Mutational analysis of a nanobody against a maleylpyruvate isomerase domain protein

The target was mycothiol-dependent maleylpyruvate isomerase metal-binding domain-containing protein.

Target sequence: MSSLARAERARLSGLLSAAGPDRPTLCAGWLTRDLVAHLVVREGRPDAAAGIRIRLLAGWTRRVQDRTAQRPYDRLVKSFRSGPPALSPFNLPGVDEAANLLEYFVHAEDVRRAVPFEPEPVAPELAETLWRRVPMAARFGETRPPVSLRLVRPDDREVTVRRHDRPVVTVTGEPGELVLFLFGRGAKAAVTVQGEPAAVAELAEVLPLPED

Starting nanobody, numbered sequentially along the chain: QVQLVESGGGSVQAGGSLRLSCAASGSTSSIYAMGWFRQAPGKEREGVAALNTRSGSTYYADSVKGRFTVSLDNAKNTVYLQMNSLKPEDTALYYCAALDIDISYLLDEYAYQYWGQGTQVTVSA

Predicted structure:
């Protein structure tokens, strides 16, 4: 298991602990207690975790998460900090890193950026790992962007996700900011977006753009 | 729902050649690229060669340029890796992978969704 995923779990746990149960997050309708309940359920309740992706099970997932959120907050944070249960699919080598690193990174920023926040540098090892996950992040969107995306980092390395015969919109930012944009947190992401106005407007229908 | 089956691995002396095959089956219409990756003992898995199945464009790691050739037989949904002038440092477990999005960089293992079980290539000095 990668030390990066463990470090991000610890960072998210610390942010949740410091924030307390009733702080807003960037996840609409979720306070910090709802977010930690989601994390605990995701890792410890496979029956409820399935409803994150399966509509017929979403009511069950919400019910389990709502009940979990009623537990004492400090115990929920401690449970999450301790790591996935031994039999959880999230304890498999490689699976834990691939599924969890992006999840923990994005949710840590959901806590931080819901209130005024200071820029926080991303360590080079994490930045490179997040960069290598940009293609995976581009696939996680429920609606694939209706335009081609050219994703550019400050050192001019880039990845283009092509949509056949569609105009290109360029999104420039640090790897972590690009990941946040691709996961729908673009309103609070430090990225710049350039392209034909109609193409940018189409993109904005599915991925929030930075607020200026 | 793509299955990948590799074949053609084996042992060869340095300077020799091998040809790996990877047959794709299932929902193959979703595939935009197929690639070869390798992992030597004690090392991270690395991209070797890849091909965009729509444009035919090919991509190679610097360490194999001029020696390895990737090609596609569309009729059989099969990608090949012709490996010539093999060196002991080419010894590795070789994996076939398939990619279901159209991206500009095809040697990144984390872009690939479907993977074969791997076939061993051993190059003796």
């Amino acid at each position: 298991m990668s030390s990066l995923a463990r470090a991000e779990r610890a960072r998210l746990s610390g942010l949740l602990s410091a924030a307390g149960p009733d702080r807003p997050t960037l996840c609409a309708g979720w306070l910090t207690r709802d977010l930690v309940a989601h994390l605990v359920v995701r890792e410890g309740r496979p029956d409820a975790a399935a409803g994150i992706r399966i509509r017929l099970l979403a009511g069950w997932t919400r019910r389990v998460q709502d009940r979990t959120a009623q537990r004492p907050y400090d115990r929920l944070v401690k449970s999450f900090r301790s790591g996935p249960p031994a039999l959880s699919p999230f304890n498999l080598p490689g699976v834990d890193e691939a599924a969890n690193l992006l999840e923990y990174f994005v949710h840590a920023e959901d806590v931080r950026r819901a209130v005024p926040f200071e820029p926080e540098p991303v360590a080079p090892e994490l930045a490179e790992t997040l960069w290598r996950r940009v293609p995976m992040a581009a696939r996680f969107g429920e609606t694939r962007p209706p335009v081609s995306l050219r994703l550019v980092r400050p050192d001019d390395r880039e990845v283009t996700v092509r949509r056949h015969d569609r105009p290109v919109v360029t999104v420039t930012g640090e790897p972590g900011e690009l990941v946040l944009f691709l996961f729908g947190r673009g309103a609070k992401a430090a990225v710049t977006v350039q392209g034909e106005p109609a193409a940018v407007a189409e993109l904005a229908e599915v991925l929030p753009l930075p607020e200026d | 729902q793509v299955q990948l089956v590799e074949s053609g691995g084996g042992s060869v002396q340095a300077g020799g050649s091998l040809r790996l095959s990877c047959a794709a089956s299932g929902s193959t219409s979703s595939i935009y690229a197929m690639g070869w990756f390798r992992q030597a003992p004690g090392k991270e898995r690395e991209g070797v060669a890849a091909l965009n199945t729509r444009s035919g464009s090919t991509y190679y790691a610097d360490s194999v340029k001029g020696r390895f050739t990737v090609s596609l037989d569309n009729a059989k949904n099969t990608v090949y890796l012709q490996m010539n002038s093999l060196k002991p440092e080419d010894t590795a477990l070789y994996y076939c992978a398939a990619l279901d999005i159209d991206i500009s960089y095809l040697l990144d293992e984390y872009a690939y969704q479907y993977w074969g079980q791997g076939t061993q290539v051993t190059v003796s000095a």

All structures and binding effects described here came from structure prediction, and none was measured in the laboratory.

The first candidate carried D102Q/S104Y/Y110D in the binder's CDR3 loop. Asp102 had formed a salt bridge and a backbone hydrogen bond with target Arg162, Ser104 had hydrogen-bonded to the backbone of target Thr160, and Tyr110 had rested against target Arg132 and Arg133. Introducing these mutations lowered the predicted affinity. No reliable binding pose emerged, although neutral glutamine could not have preserved the salt bridge.

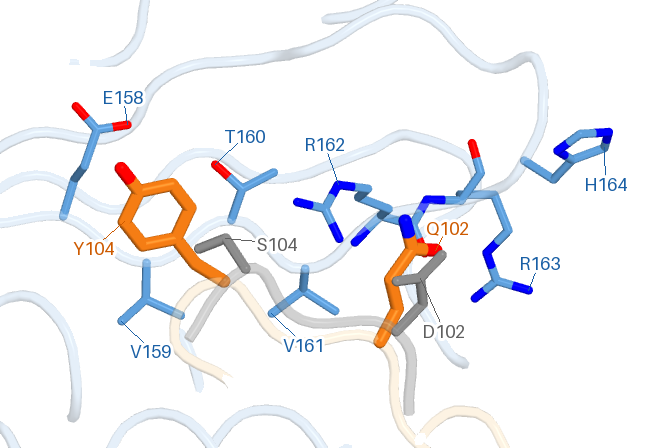
S104Y and D102Q overlaid on the parent pose near target Thr160 and Arg162, with old side chains gray, new ones orange and target residues blue. Only one of the repeated predictions is pictured each time, with dashes for its possible hydrogen bonds; the text goes by what most predictions agree on, which may be fewer bonds.

The next candidate, D100Q/S104Y, altered Asp100, which had only grazed target Arg139 and Arg144, and the serine beside target Thr160. With this pair, the binder was expected to bind less avidly. The complex was too uncertain to interpret, but the recurrence of S104Y suggested that a bulky ring might fit poorly against the target strand.

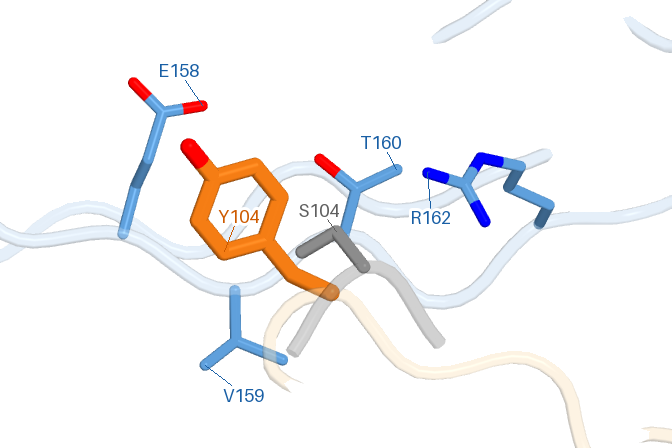
S104Y overlaid on the parent pose beside target Val159 and Thr160.

In D102R/D108E/Y110F, the partner of target Arg162 changed along with Asp108, marginally in contact with target Arg132 and Pro135, and the tyrosine lying on target Arg132 and Arg133. With these in place, modelled binding was worse, and the binder could not be placed confidently. An arginine facing target Arg162 plausibly turned attraction into repulsion.

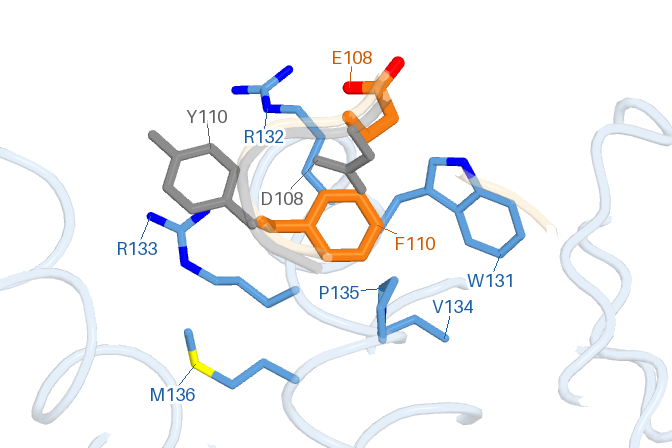
Y110F and D108E superimposed on the parent pose near target Arg132, Arg133 and Pro135.

L99W/D102R/D108S repeated that charge reversal, shortened the lightly engaged Asp108 and enlarged Leu99, which had brushed target Arg139. These mutations reduced the computed affinity and left no dependable pose. Repulsion was again a possible cause, though inseparable from the other two changes.

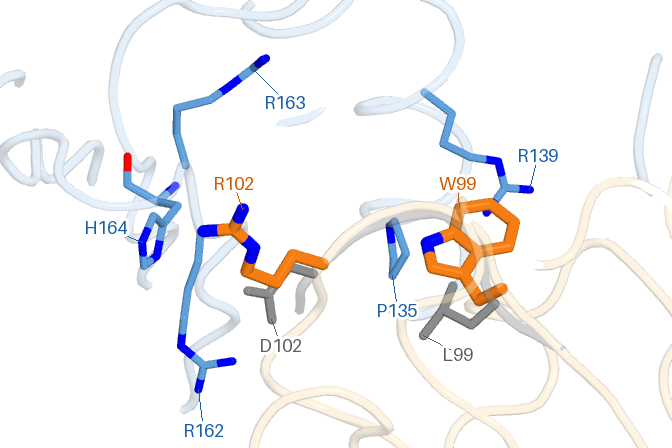
D102R and L99W overlaid on the parent pose near target Arg139 and Arg162.

M34V/D100E/A111D changed Met34 in CDR1, which had no stable target contact, the peripheral Asp100, and Ala111, which lay against target Pro135 and hydrogen-bonded through its backbone to target Arg139. This candidate was predicted to bind less tightly. Its pose was unresolved, but a carboxylate may have been ill suited to the nonpolar proline ring.

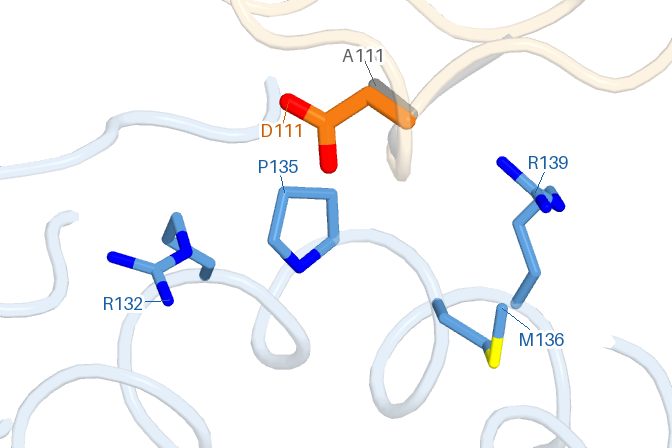
A111D superimposed on the parent pose beside target Pro135 and Arg139.

L99Q/D102S put neutral polar residues in place of the leucine near target Arg139 and the aspartate paired with target Arg162. With both present, predicted binding was poorer, and the starting design remained the parent sequence. No trustworthy complex was obtained, although serine would have lacked the charge for a salt bridge.

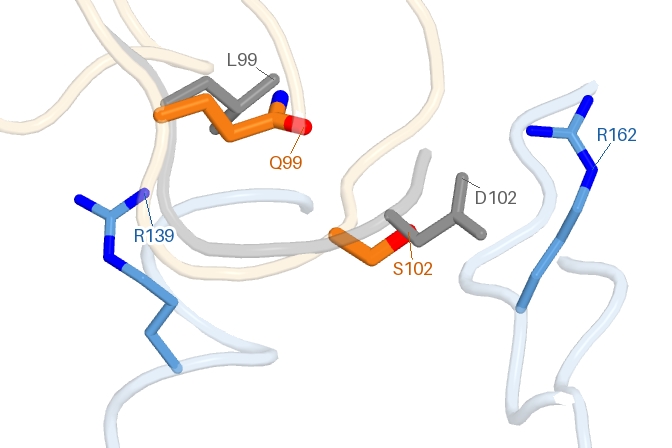
D102S and L99Q overlaid on the parent pose with target Arg139 and Arg162.

L99S/S104D shortened the same leucine and placed an acid at Ser104, which had bonded to the backbone of target Thr160. Introducing the pair raised the predicted affinity greatly, and this candidate became the parent sequence. Ser99 made no persistent contact, while Asp104 kept the hydrogen bonds and also packed against target Val159. Binder Ile101 gained contact with target Pro135, and binder Ile103 lost a backbone hydrogen bond to target Arg162. Added packing and negative charge near an arginine-rich surface may have helped, but Asp104 formed no salt bridge and neither mutation was tested alone.

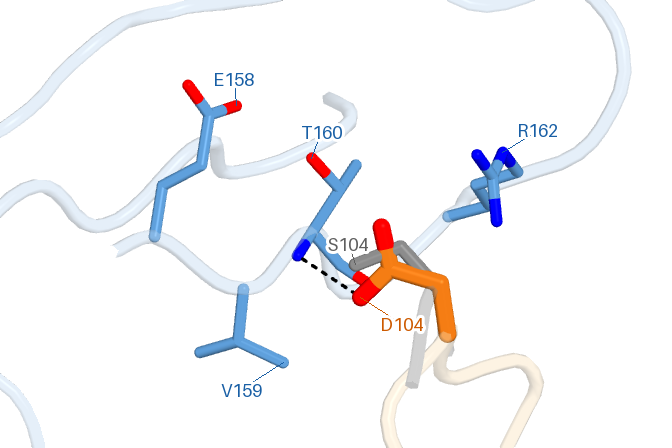
S104D beside target Val159, Thr160 and Arg162.

On this background, S55D/I101D/Y110F altered Ser55 in CDR2, which had no steady partner, Ile101, which lay on target Pro135 and Arg139, and Tyr110, which touched target Ala98, Arg132, Arg133 and Met136. The resulting binder was expected to bind far less avidly and had no reliable pose. Extra negative charge was apparently not enough, perhaps because isoleucine packing or the tyrosine hydroxyl had been lost.

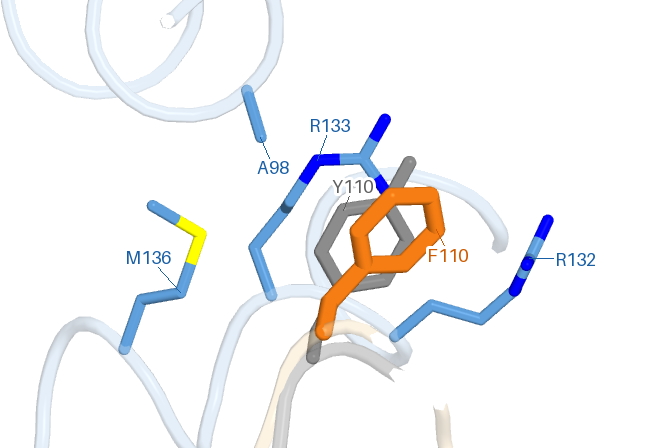
Y110F overlaid on the parent pose among target Ala98, Arg132, Arg133 and Met136.

D104G/Y110F removed the same hydroxyl together with the aspartate side chain beside target Val159 and Thr160. With these changes, modelled binding was much worse and the contacts could not be assigned. Glycine may have loosened the stretch of backbone that paired with the target strand.

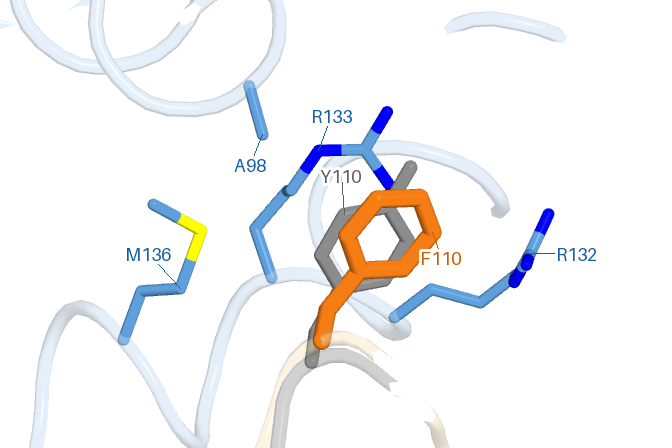
Y110F superimposed on the parent pose near target Ala98, Arg132, Arg133 and Met136.

D104E/Y105T/A111F lengthened that aspartate and replaced Tyr105, which contacted target Pro135 and Val159, and Ala111, which also met the proline. Introducing them sharply lowered the computed affinity. No confident arrangement was found, so crowding by glutamate or phenylalanine remained a conjecture.

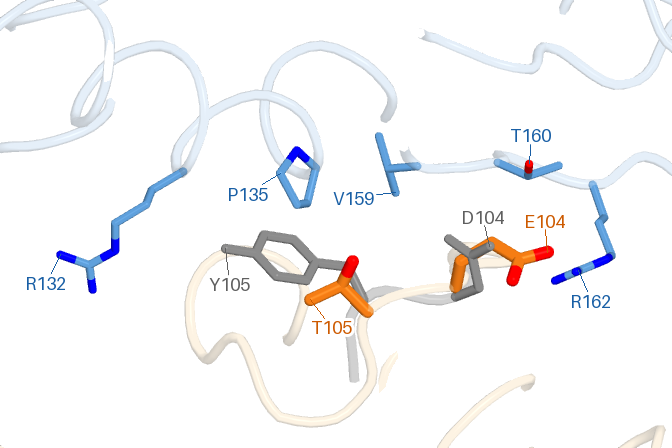
D104E and Y105T overlaid on the parent pose near target Pro135, Val159 and Thr160.

D100G/D102E/I103F changed Asp100, by now salt-bridged to target Arg139, Asp102, backbone-paired with target Arg162, and Ile103, nestled among target Pro135, Val159 and Val161. With this set, the binder was predicted to hold the target far more weakly, and its position was uncertain. A lost salt bridge or an oversized ring in the hydrophobic patch could each have contributed.

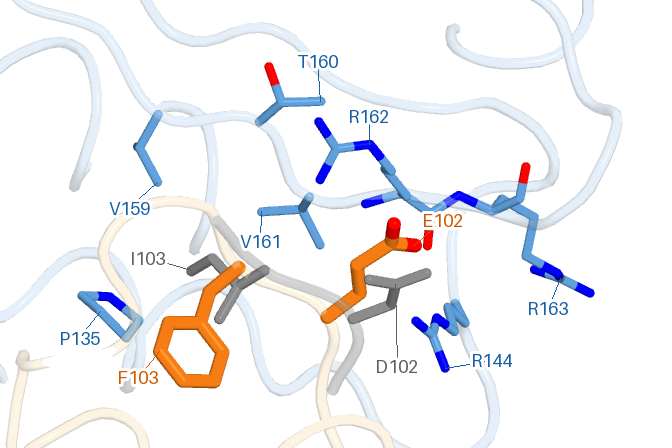
D102E and I103F superimposed on the parent pose near target Pro135, Val161 and Arg162.

D102P/Q113E replaced the aspartate alongside target Arg162 and a glutamine that leaned on target Arg139. With both in place, computed binding was far poorer and no pose was credible. Proline lacks an amide hydrogen and restricts the backbone, so it plausibly disrupted pairing with the target strand.

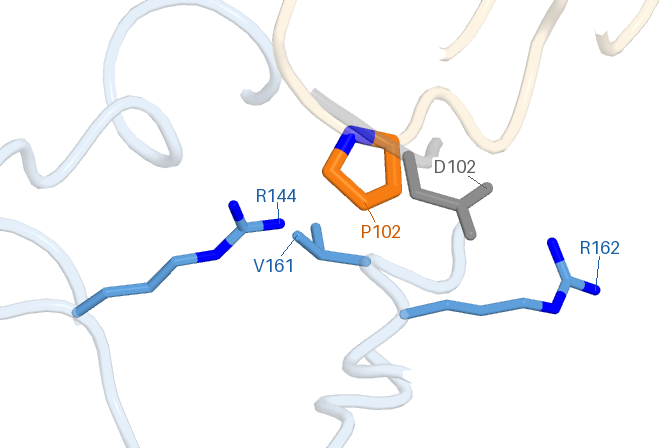
D102P overlaid on the parent pose near target Arg144, Val161 and Arg162.

D100L/Y110F exchanged the acid paired with target Arg139 and the tyrosine contacting target Ala98, Arg132, Arg133 and Met136 for less polar residues. These mutations greatly reduced the predicted affinity, again without a dependable complex. Leucine could not have kept the salt bridge, although Y110F may have shared responsibility.

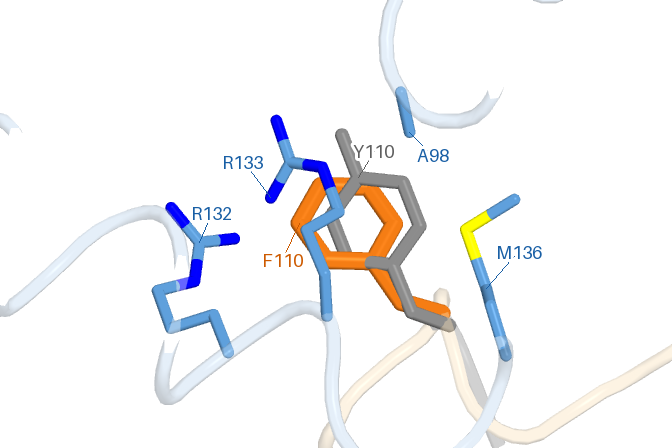
Y110F laid onto the parent pose beside target Ala98, Arg132, Arg133 and Met136.

T28I/Y105S/D108N altered Thr28 in CDR1, which had no stable contact, Tyr105, which lay on target Pro135 and Val159, and Asp108, salt-bridged in this parent to target Arg132. With these mutations, the binder was expected to bind far more avidly, and all three were carried forward. Ile28 still had no steady partner, Ser105 retained contact with target Val159, and binder Ile101 lost contact with target Pro135. Asn108 hydrogen-bonded to the backbone of target Arg132, while binder Glu109 took over the salt bridge. Engaging both the backbone and the charge of that arginine may have explained the gain, though no mutation was isolated.

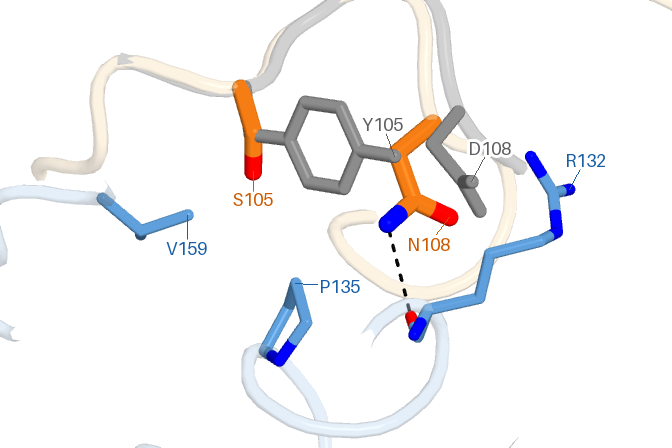
Y105S and D108N near target Arg132, Pro135 and Val159.

D102F/S105D replaced the aspartate salt-bridged to target Arg162 and the serine against target Val159. With the pair in place, modelled binding was worse, and the parent sequence was retained. Phe102 kept the backbone hydrogen bond and packing but not the salt bridge, and Asp105 only skimmed target Pro135 and Val159. Binder Tyr110 gained backbone hydrogen bonds to target Met136 and Arg139, but binder Asp100 lost its salt bridge, and binder Ile103 and Asp104 lost contact with target Val159. These losses seemed to outweigh the new bonds.

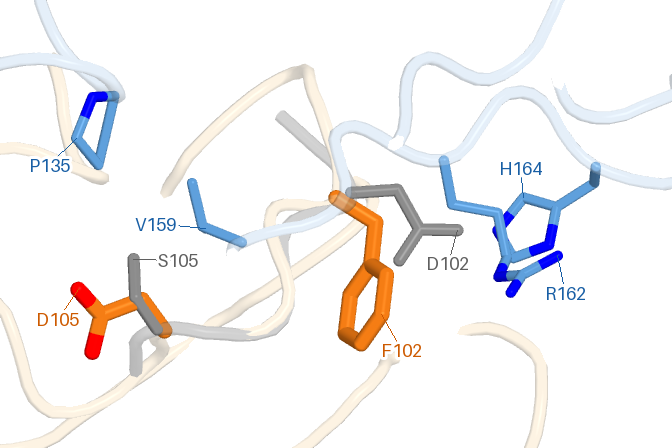
D102F and S105D near target Pro135, Val159 and Arg162.

The best design overall carried T28I/L99S/S104D/Y105S/D108N. It was predicted to bind far better than the starting nanobody, with a confidently modelled interface.

Final sequence: QVQLVESGGGSVQAGGSLRLSCAASGSISSIYAMGWFRQAPGKEREGVAALNTRSGSTYYADSVKGRFTVSLDNAKNTVYLQMNSLKPEDTALYYCAASDIDIDSLLNEYAYQYWGQGTQVTVSA

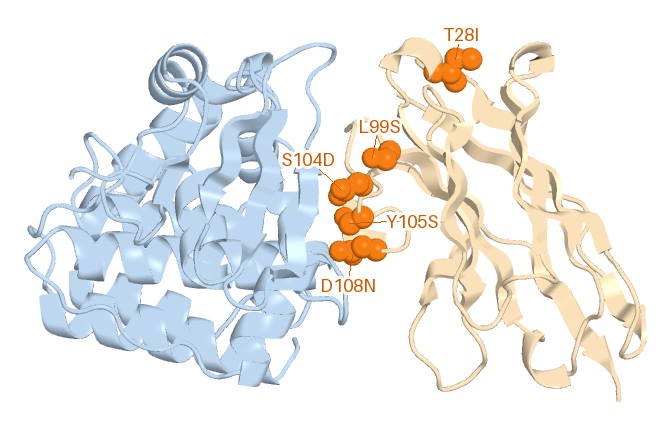
The final complex, with the target pale blue, the binder pale orange and side chains differing from the start as orange spheres.

Taken together, the predictions favored a CDR3 that paired its backbone with the target strand and placed acids opposite particular arginines. Binder Asp102 and Asp104 supplied the backbone pairing with target Arg162 and Thr160, while binder Asp100, Asp102 and Glu109 formed salt bridges with target Arg139, Arg162 and Arg132, respectively. An aliphatic Ile103 covered target Pro135, Val159 and Val161, an aromatic Tyr110 lay against the target helices, and binder Ile101 and Gln113 packed against target Arg139. The preferred binder also had a small polar residue at position 105 and a neutral amide at 108.

The predictions disfavored candidates that replaced binder Asp100, Asp102, Tyr110 or either interface isoleucine, put glycine or a side chain larger than aspartate at 104, or introduced charge or bulk at 111. Because every candidate combined mutations, these preferences were firmer for the combinations than for any single position.